The target is a putative IS200-like transposase from Marinobacter: MMEEMNWRKGRSVVYKNTIHLVFVTKYRRAVFTDEILTALEAIFRETCEQMGSELIECNGEGDHVHLIASVHPRHSISNFVGKLKGKSAYVLRRDYREEISPWLWGNHFWSPSYCAVSTGGASLDVVKNYVQKQQRPT

The starting antibody Fv, with its heavy chain (HC) and light chain (LC) each numbered sequentially: VH: QVQLVQSGAELKKPGSSVKVSCKASGYTFTKGEINWVKQAPGQGLEWIGRIAARIGFIHYNQDFKDKATLTVDKSTNTAYMELSSLRSEDTAVYYCAREPKPGLDDWGQGTLVTVSS VL: DIQMTQSPSTLSASVGDRVTITCKASENVDDGLSWYQQKPGKAPKLLIYGASSLHTGVPSRFSGSGSGTDFTLTISSLQPDDFATYYCGQVEPIPITFGQGTKVEVK

Predicted structure:
């Protein structure tokens, strides 16, 4: 209960929503290297901060990334995801064009679908461990 | 001109293994994925898996995860598929195919693997 | 796994006929659908990718349409070279899966 108390105030209730997100590349193309995943984490962290939110974990493999984020309650999940996907696709196309262009087709970097599951309490540690065990490419 | 040239036909006994090669030319090998597809006699197409030549990342069809092992050798622009613990139902033509876009674009000529006692 | 179901299994046609083959996915595959032609003893040949994009060197009498779960390959005027077996395949989720094939044979 210790850190959860910062979510609740006297006359108002402020909830942090901790969610596990999975984004998959369009057509499951093996776009990501270790360097690109590191860049993705930095982009997601900055974007989360700009949205009053926090990136807790980020890891992935060649065709997907897992995020655990603490999301400010003012954001819908769909809007939060849209911002993360849009910003990351833009920055990667700008800064890593040569490295990623062989795997890209058309206008879409990410699959339009995503997985979003609320996580909290004791399950957070289990989900964090799962994300940390993703096998990063070299 | 993109070409994928596969190793020749193999006649194998049950319980043995086979390694099929797929040598690529006419494009930058590290800028693509190589897929493997099985076609048993008189049957349709069954995807085995694919390997990204740049990073060695592999997707396996779960049905083949304990049967097939995919590798690449970037120095020779060659992809390999090893089939282990061969059984009669592994008798098929095996194709490699390139995937530069959403579809299997360039195909090898196929390698017939026959498993018989 | 996404099941791909082609119709019909066999189709008898004459040169000049309009031929239509359908492919139905058990789940949404967006535009990740491709069409292949295969002749006996030969490797498959890509005709259509991204549901409707014509692969380089494929005659314009071939066209693809659809999205989501329902897809169609059309040959506007069948030629002698078009008697073959046709497969659809989806490449959006893993595993990649193929339809069972449609044999187009001379009437």
């Amino acid at each position: 209960m210790m850190e959860e108390m910062n979510w609740r105030k006297g006359r108002s209730v402020v909830y942090k929503n901790t969610i596990h997100l999975v984004f998959v590349t369009k057509y499951r193309r093996a776009v990501f290297t270790d360097e690109i995943l590191t860049a993705l984490e930095a982009i997601f962290r900055e974007t989360c901060e700009q949205m009053g939110s926090e990136l807790i974990e980020c890891n992935g493999e060649g065709d997907h990334v897992h995020l655990i984020a603490s999301v400010h309650p003012r954001h819908s999940i769909s809007n939060f995801v849209g911002k993360l996907k849009g910003k990351s696709a833009y920055v990667l196309r700008r800064d890593y064009r040569e490295e990623i262009s062989p795997w890209l087709w058309g206008n879409h970097f990410w699959s339009p679908s995503y997985c979003a599951v609320s996580t909290g309490g004791a399950s957070l540690d289990v989900v964090k461990n799962y994300v940390q065990k993703q096998q990063r490419p070299t | 001109q993109v070409q994928l040239v596969q190793s020749g036909a193999e006649l194998k006994k049950p319980g043995s293994s086979v390694k099929v090669s797929c040598k690529a030319s006419g494009y930058t090998f590290t800028k693509g994925e190589i897929n493997w597809v099985k076609q048993a006699p008189g049957q349709g197409l069954e995807w085995i898996g694919r390997i990204a030549a740049r990073i060695g990342f592999i997707h396996y069809n779960q049905d083949f995860k304990d049967k097939a092992t995919l590798t690449v050798d970037k120095s020779t622009n060659t992809a390999y598929m090893e089939l282990s613990s061969l059984r009669s139902e592994d008798t098929a033509v095996y194709y490699c195919a390139r995937e530069p876009k959403p579809g299997l674009d360039d195909w090898g000529q196929g390698t017939l693997v026959t498993v018989s006692s | 796994d996404i099941q791909m179901t082609q119709s019909p299994s066999t189709l008898s046609a004459s040169v000049g006929d309009r031929v239509t083959i359908t492919c139905k996915a058990s789940e949404n595959v967006d535009d990740g659908l491709s069409w292949y032609q295969q002749k006996p003893g030969k490797a498959p040949k890509l005709l259509i990718y991204g549901a409707s994009s014509l692969h380089t060197g494929v005659p314009s009498r071939f066209s693809g349409s659809g999205s989501g779960t329902d897809f169609t390959l059309t040959i506007s005027s069948l030629q002698p070279d078009d008697f073959a077996t046709y497969y659809c395949g989806q490449v959006e989720p893993i595993p990649i899966t193929f339809g069972q094939g449609t044999k187009v044979e001379v009437k």

All structures and binding outcomes here are computer predictions, not measurements.

## Mutant 1

HC Arg50 hydrogen-bonds to the backbone of target Tyr27 and Arg28. LC Asp30 and Glu92 form salt bridges with target Lys26, and Glu92 also touches Tyr27 and bonds to its backbone. What does HC R50K + LC D30G + LC E92Y do?

Prediction: The mutant is expected to bind far more weakly, and no reliable complex emerges. Losing the acids around Lys26 or the arginine's backbone bonds could each be responsible.

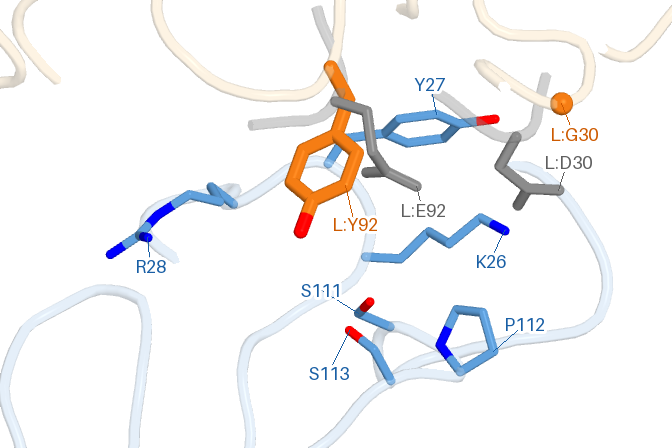
LC E92Y + D30G near target Lys26, Tyr27 and Arg28, with old side chains gray, new ones orange and target residues blue. Dashes in these pictures mark polar contacts in a single prediction; only those that persist from model to model count as bonds in the text.

## Mutant 2

HC Phe57 lies against target Ala30, Glu61, Gly62 and Asp63. How does HC F57E fare?

Prediction: The mutation is computed to be strongly unfavorable, leaving the binding geometry uncertain. Glutamate probably sacrifices the ring's packing while bringing negative charge to an already acidic patch.

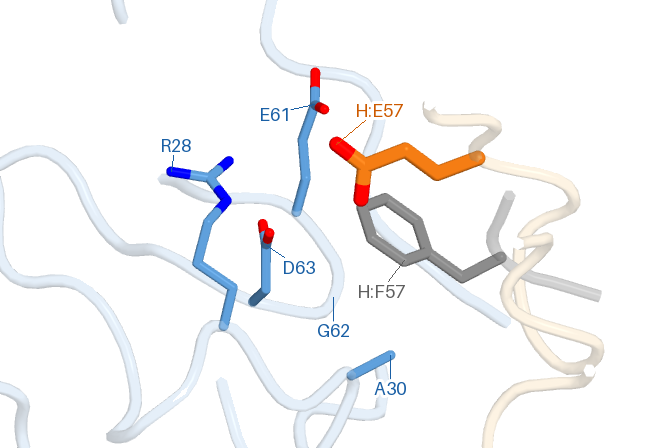
HC F57E beside target Ala30, Glu61, Gly62 and Asp63.

## Mutant 3

LC Val91 only grazes target Tyr27. What follows from LC V91T, which is similar in shape but more polar?

Prediction: Affinity is expected to fall, and the antibody cannot be placed with confidence. So slight a contact does not explain the loss, though valine may help support its own loop.

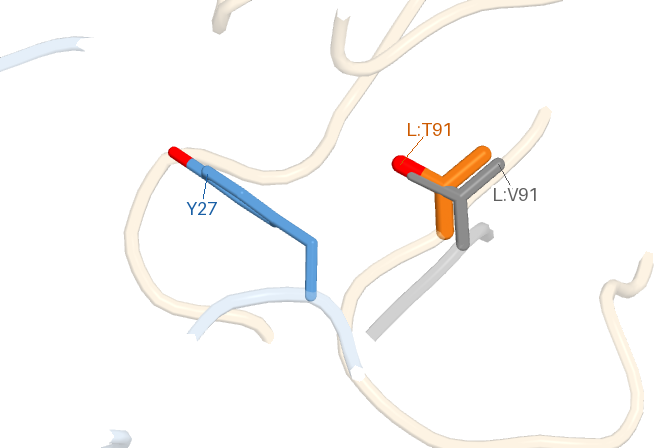
LC V91T with target Tyr27.

## Mutant 4

HC Phe57 covers target Ala30 and Glu61 to Asp63, while HC Lys101 and LC Tyr49 rest on target Trp105. What happens with HC F57N + HC K101G + LC Y49W?

Prediction: Much weaker binding is predicted, with no dependable structure. Two packing sites change together, and glycine may also loosen the HC loop, so no single mutation can be blamed.

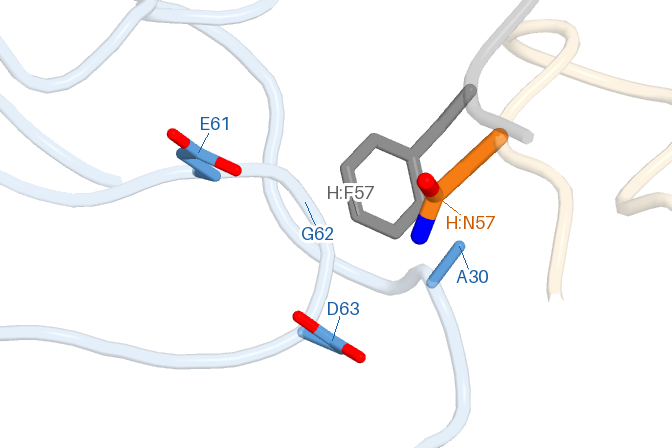
HC F57N beside target Ala30, Glu61, Gly62 and Asp63.

## Mutant 5

HC Arg54 hydrogen-bonds to the backbone of target Ala30, Val31 and Glu99 and leans on Trp103, which HC Gly32 brushes. LC Tyr49 meets target Trp105. What is the effect of HC G32V + HC R54Y + LC Y49F?

Prediction: The combination is computed to be highly unfavorable, and its contacts are unresolved. Tyrosine is unlikely to reproduce arginine's backbone bonds, although the other mutations may contribute.

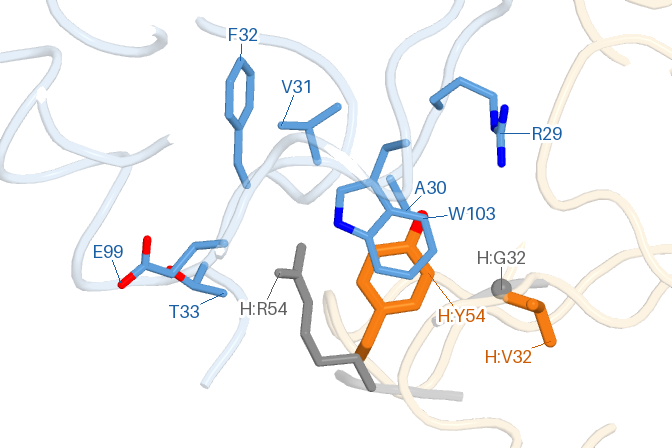
HC R54Y + G32V, overlaid on the parent's pose, near target Ala30, Val31, Glu99 and Trp103.

## Mutant 6

HC Lys31 sits against target Pro102, HC Pro100 skims target Arg29 and Pro102, and HC Lys101 lies on target Trp105. How does HC K31R + P100T + K101T compare with the parent?

Prediction: Computed binding is about the same, and the parent stays. HC Arg31 still meets target Pro102, while both threonines only brush target Arg29. The lysine's contact with Trp105 seems dispensable, at least in this combination.

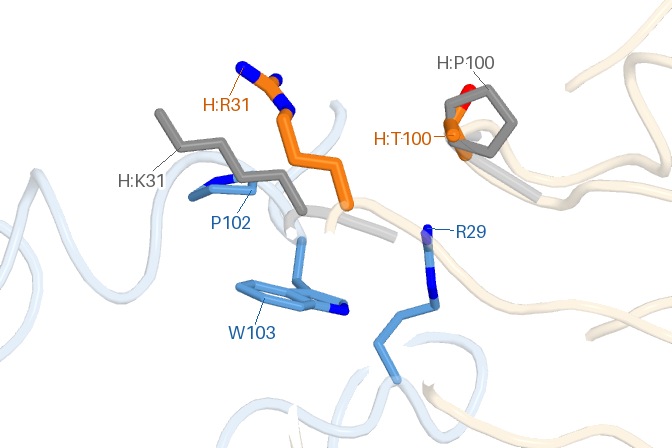
HC K31R + P100T with target Arg29, Pro102 and Trp103.

## Mutant 7

HC Gly32 makes marginal contact with target Trp103. What comes of adding a side chain through HC G32D?

Prediction: Little change in affinity is expected, and the mutation is not kept. Asp32 lightly touches target Arg29 and Trp103, apparently fitting without forming a salt bridge.

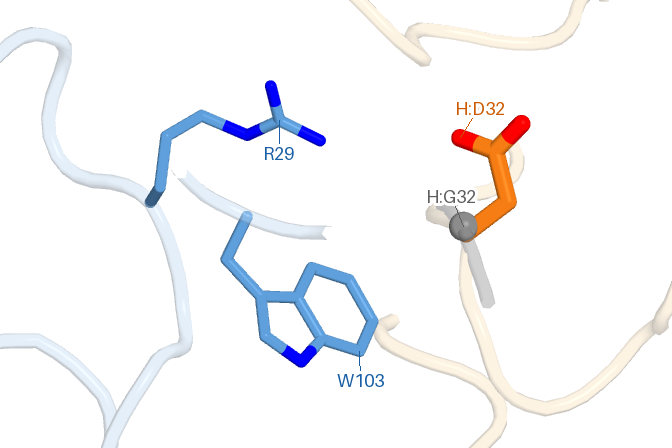
HC G32D near target Arg29 and Trp103.

## Mutant 8

LC Asp31 forms a salt bridge with target Lys26 and a hydrogen bond with Tyr27. How does the interface respond to LC D31I?

Prediction: This is expected to reduce affinity sharply, and the modelled complex becomes unreliable. Isoleucine can make neither polar interaction, which probably accounts for the loss.

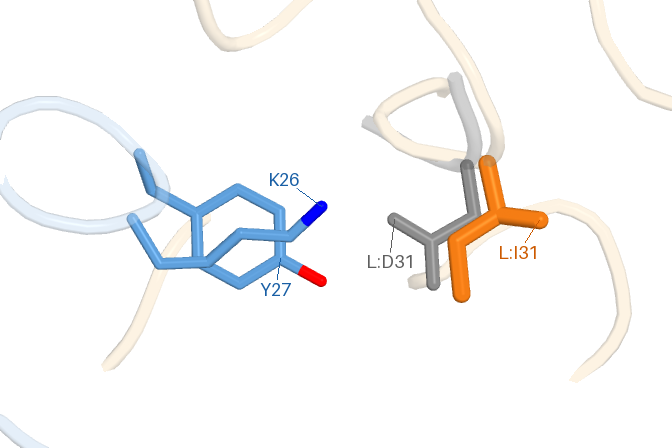
LC D31I, overlaid on the parent's pose, with target Lys26 and Tyr27.

## Mutant 9

LC Val91 is just within reach of target Tyr27. What does the smaller side chain of LC V91S do?

Prediction: The mutant is predicted to bind more weakly, in no well-defined orientation. Target contacts again offer little explanation, but the serine and threonine results together suggest that the loop prefers a nonpolar residue here.

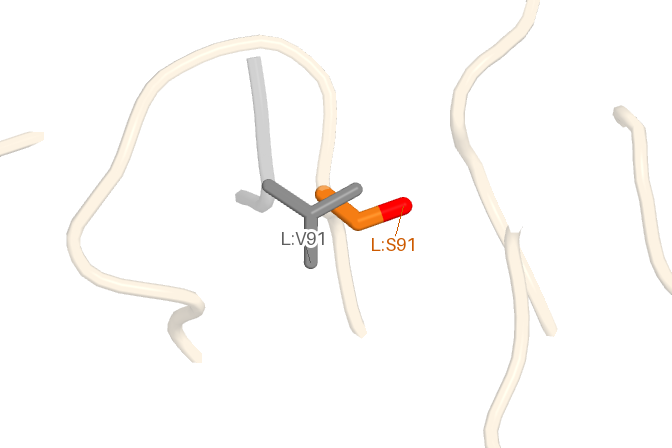
LC V91S, with no target residue close enough to be drawn.

## Mutant 10

LC Asp31 pairs with target Lys26 and bonds to Tyr27. What if it becomes neutral but stays polar, as in LC D31T?

Prediction: The change is computed to be unfavorable, though less so than isoleucine, and the new contacts are uncertain. A hydroxyl may suit this polar site somewhat better than a hydrocarbon, without replacing the charge.

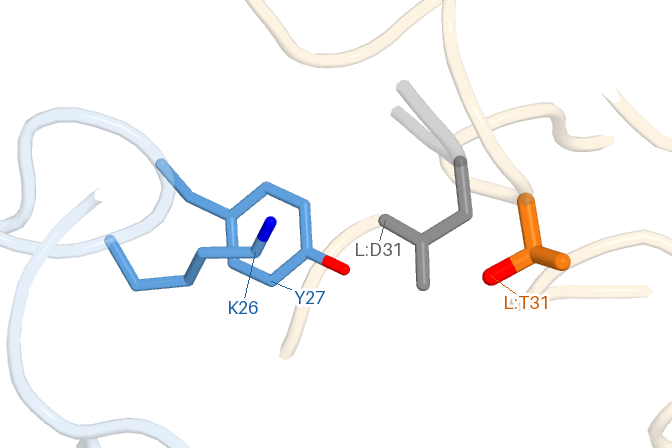
LC D31T with target Lys26 and Tyr27.

## Mutant 11

The parent is still the starting design, in which HC Glu99 hydrogen-bonds through its backbone to target Arg29. What does HC E99Q bring?

Prediction: It is expected to enhance affinity, and this mutant becomes the parent. Gln99 keeps the backbone bond, and the backbone of HC Pro100 now also bonds to Arg29. The glutamate had no salt bridge with the target to lose, and removing its charge may let the loop settle more closely around Arg29.

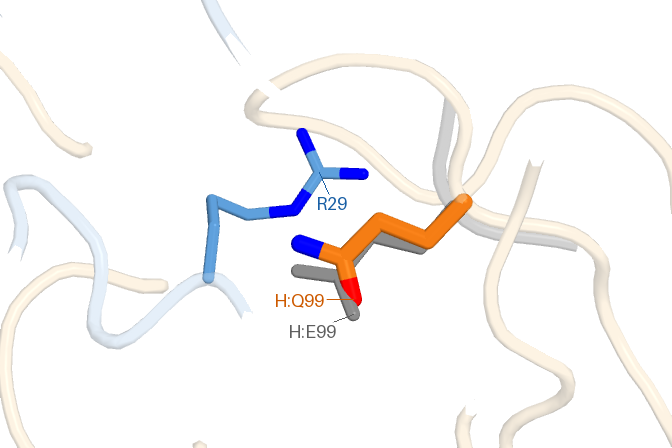
HC E99Q beside target Arg29.

## Mutant 12

HC Glu33 forms a salt bridge with target Arg29, bonds to the Ala30 backbone and rests on Trp103, which HC Gly32 grazes. LC Glu92 lies against target Lys26 and pairs with its charge. How does HC G32F + HC E33V + LC E92T fare?

Prediction: Computed binding is far weaker, with no trustworthy arrangement of the partners. Removing salt bridges from both chains is a plausible cause, and phenylalanine may add crowding.

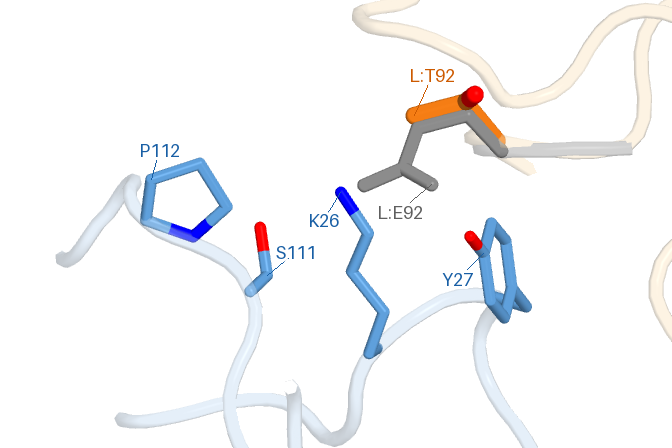
LC E92T, overlaid on the parent's pose, near target Lys26, Tyr27, Ser111 and Pro112.

## Mutant 13

HC Pro100 now reaches target Arg29 with a backbone hydrogen bond. What is the result of HC P100V?

Prediction: The mutation is computed to be roughly neutral, so the parent is unchanged. Val100 retains the bond, and HC Glu33 gains packing against Arg29. A bond made by the backbone can apparently tolerate either side chain.

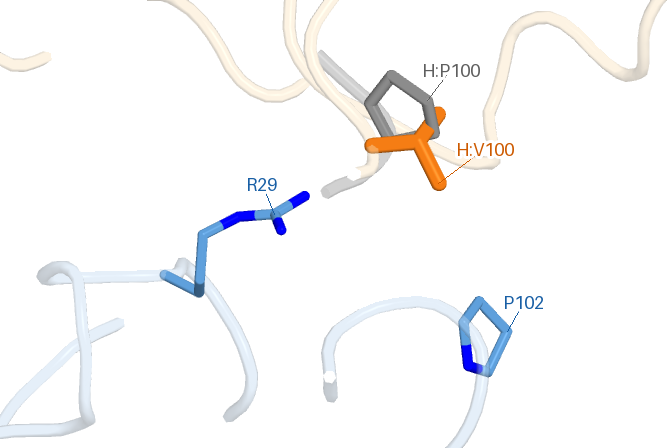
HC P100V near target Arg29 and Pro102.

## Mutant 14

HC Ile55 touches target Pro137, HC Phe57 covers target Ala30 and Glu61 to Asp63, and the HC Pro100 backbone bonds to target Arg29. What does HC I55D + F57Y + P100V do?

Prediction: The mutant is predicted to bind more tightly, and all three mutations join the parent. Tyr57 preserves the ring's packing and adds hydrogen bonds to target Glu61 and Asp63. Asp55 only skims target Phe32, Pro137 and Thr138, Val100 keeps its backbone bond, and HC Arg54 loses its bond to target Glu99. Since P100V alone is neutral, the tyrosine hydroxyl is a plausible source of the gain, but its effect is not separated from that of I55D.

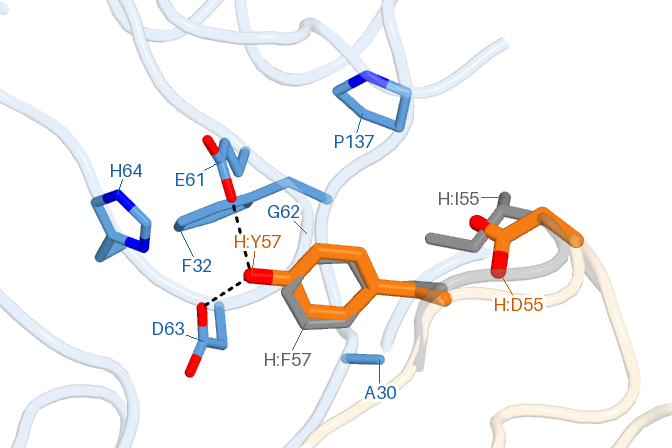
HC F57Y + I55D with target Ala30, Phe32, Glu61, Asp63 and Pro137.

## Mutant 15

LC Ile94 rests against target Arg28. Does the different branching of LC I94L matter?

Prediction: Affinity is expected to stay about level, and isoleucine is retained. Leu94 also meets Arg28, although HC His59 loses its packing against that residue. Either aliphatic shape seems adequate.

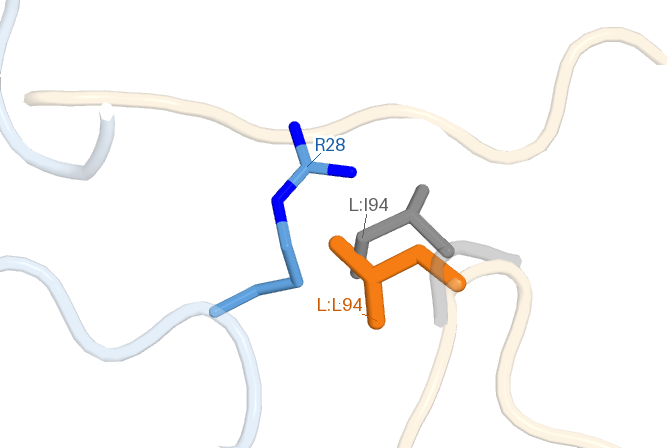
LC I94L beside target Arg28.

## Mutant 16

LC Pro93 has only a glancing contact with target Arg28. What happens with LC P93D?

Prediction: The mutation is computed to be favorable and is carried forward. Asp93 forms a salt bridge with Arg28, which probably outweighs the loss of HC His59's packing against the same arginine.

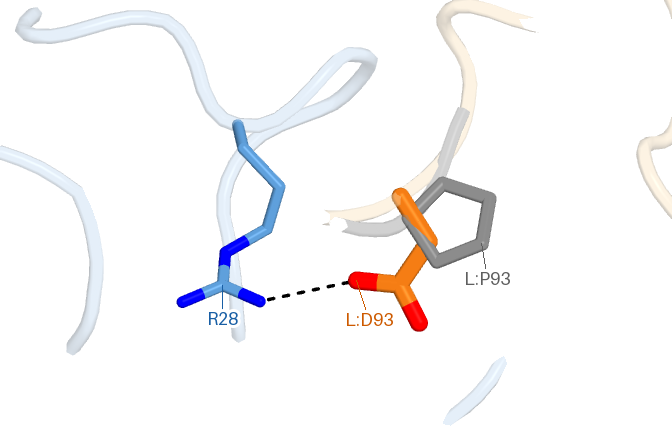
LC P93D beside target Arg28.

## Mutant 17

HC Arg54 bonds to the backbone of target Ala30 and Val31 and leans on Trp103. LC Tyr49 lies on target Trp105, and LC Asp93 pairs with target Arg28. How does HC R54L + LC Y49W + LC D93I compare?

Prediction: A large drop in affinity is expected, so the parent stands. Leu54 and Trp49 still meet their respective tryptophans, but the Arg54 backbone bonds are gone and Ile93 makes no lasting target contact. HC Gln99 also loses its bond to target Arg29. Packing alone seems unable to replace these polar interactions, though each mutation's share is unknown.

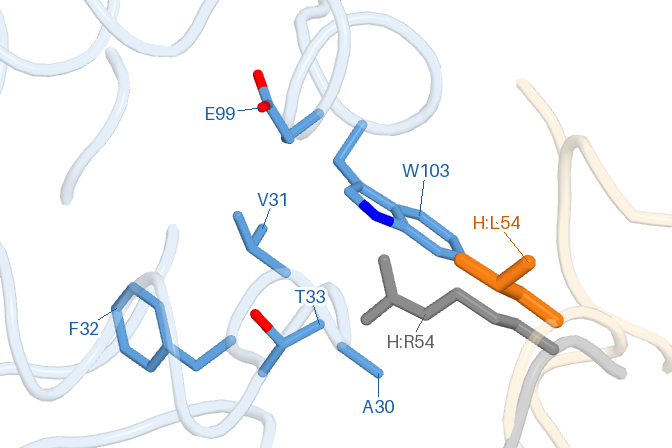
HC R54L near target Ala30, Val31 and Trp103.

## The resulting design

The best design carries HC I55D + F57Y + E99Q + P100V together with LC P93D. It is predicted to bind far more tightly than the start, with a confidently modelled interface.

Its sequence: VH: QVQLVQSGAELKKPGSSVKVSCKASGYTFTKGEINWVKQAPGQGLEWIGRIAARDGYIHYNQDFKDKATLTVDKSTNTAYMELSSLRSEDTAVYYCARQVKPGLDDWGQGTLVTVSS VL: DIQMTQSPSTLSASVGDRVTITCKASENVDDGLSWYQQKPGKAPKLLIYGASSLHTGVPSRFSGSGSGTDFTLTISSLQPDDFATYYCGQVEDIPITFGQGTKVEVK

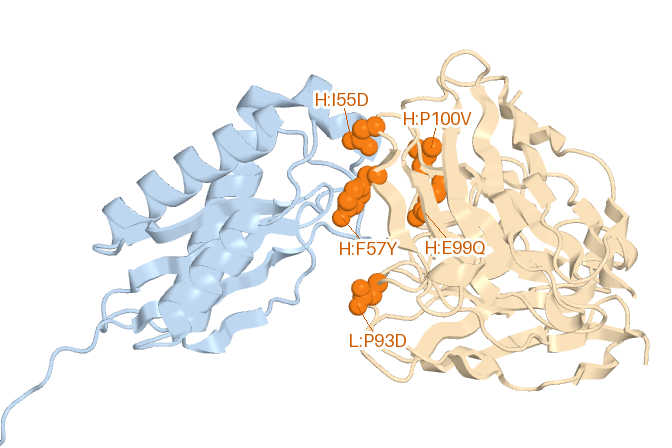
The whole final complex, with the target pale blue, the binder pale orange and side chains that differ from the start as orange spheres.

## What does this target want from a binder?

The predictions favor acids placed to pair with the target's basic loop: LC Asp30, Asp31 and Glu92 at Lys26, LC Asp93 at Arg28, and HC Glu33 at Arg29. Single mutations support LC Asp31 and Asp93 most directly. Negative charge that is merely nearby does not appear to help, since aspartate at HC 32 changes little and glutamine is preferred to glutamate at HC 99.

They also favor hydrogen bonds involving backbone, from HC Arg50 and Arg54 to the target's main chain between Tyr27 and Val31, and from the main chain of HC 99 and 100 to target Arg29. The target's acidic Glu61 and Asp63 suit an aromatic ring at HC 57, with tyrosine adding hydrogen bonds alongside HC His59.

Packing completes the modelled interface, with HC Pro102 and LC Tyr49 on target Trp105, and isoleucine or leucine at LC 94 on target Arg28. HC 31, 100 and 101 tolerate some variation. The predictions argue against an acid at HC 57, small polar residues at LC 91, and trading the salt bridges or backbone-binding arginines for side chains that offer only packing.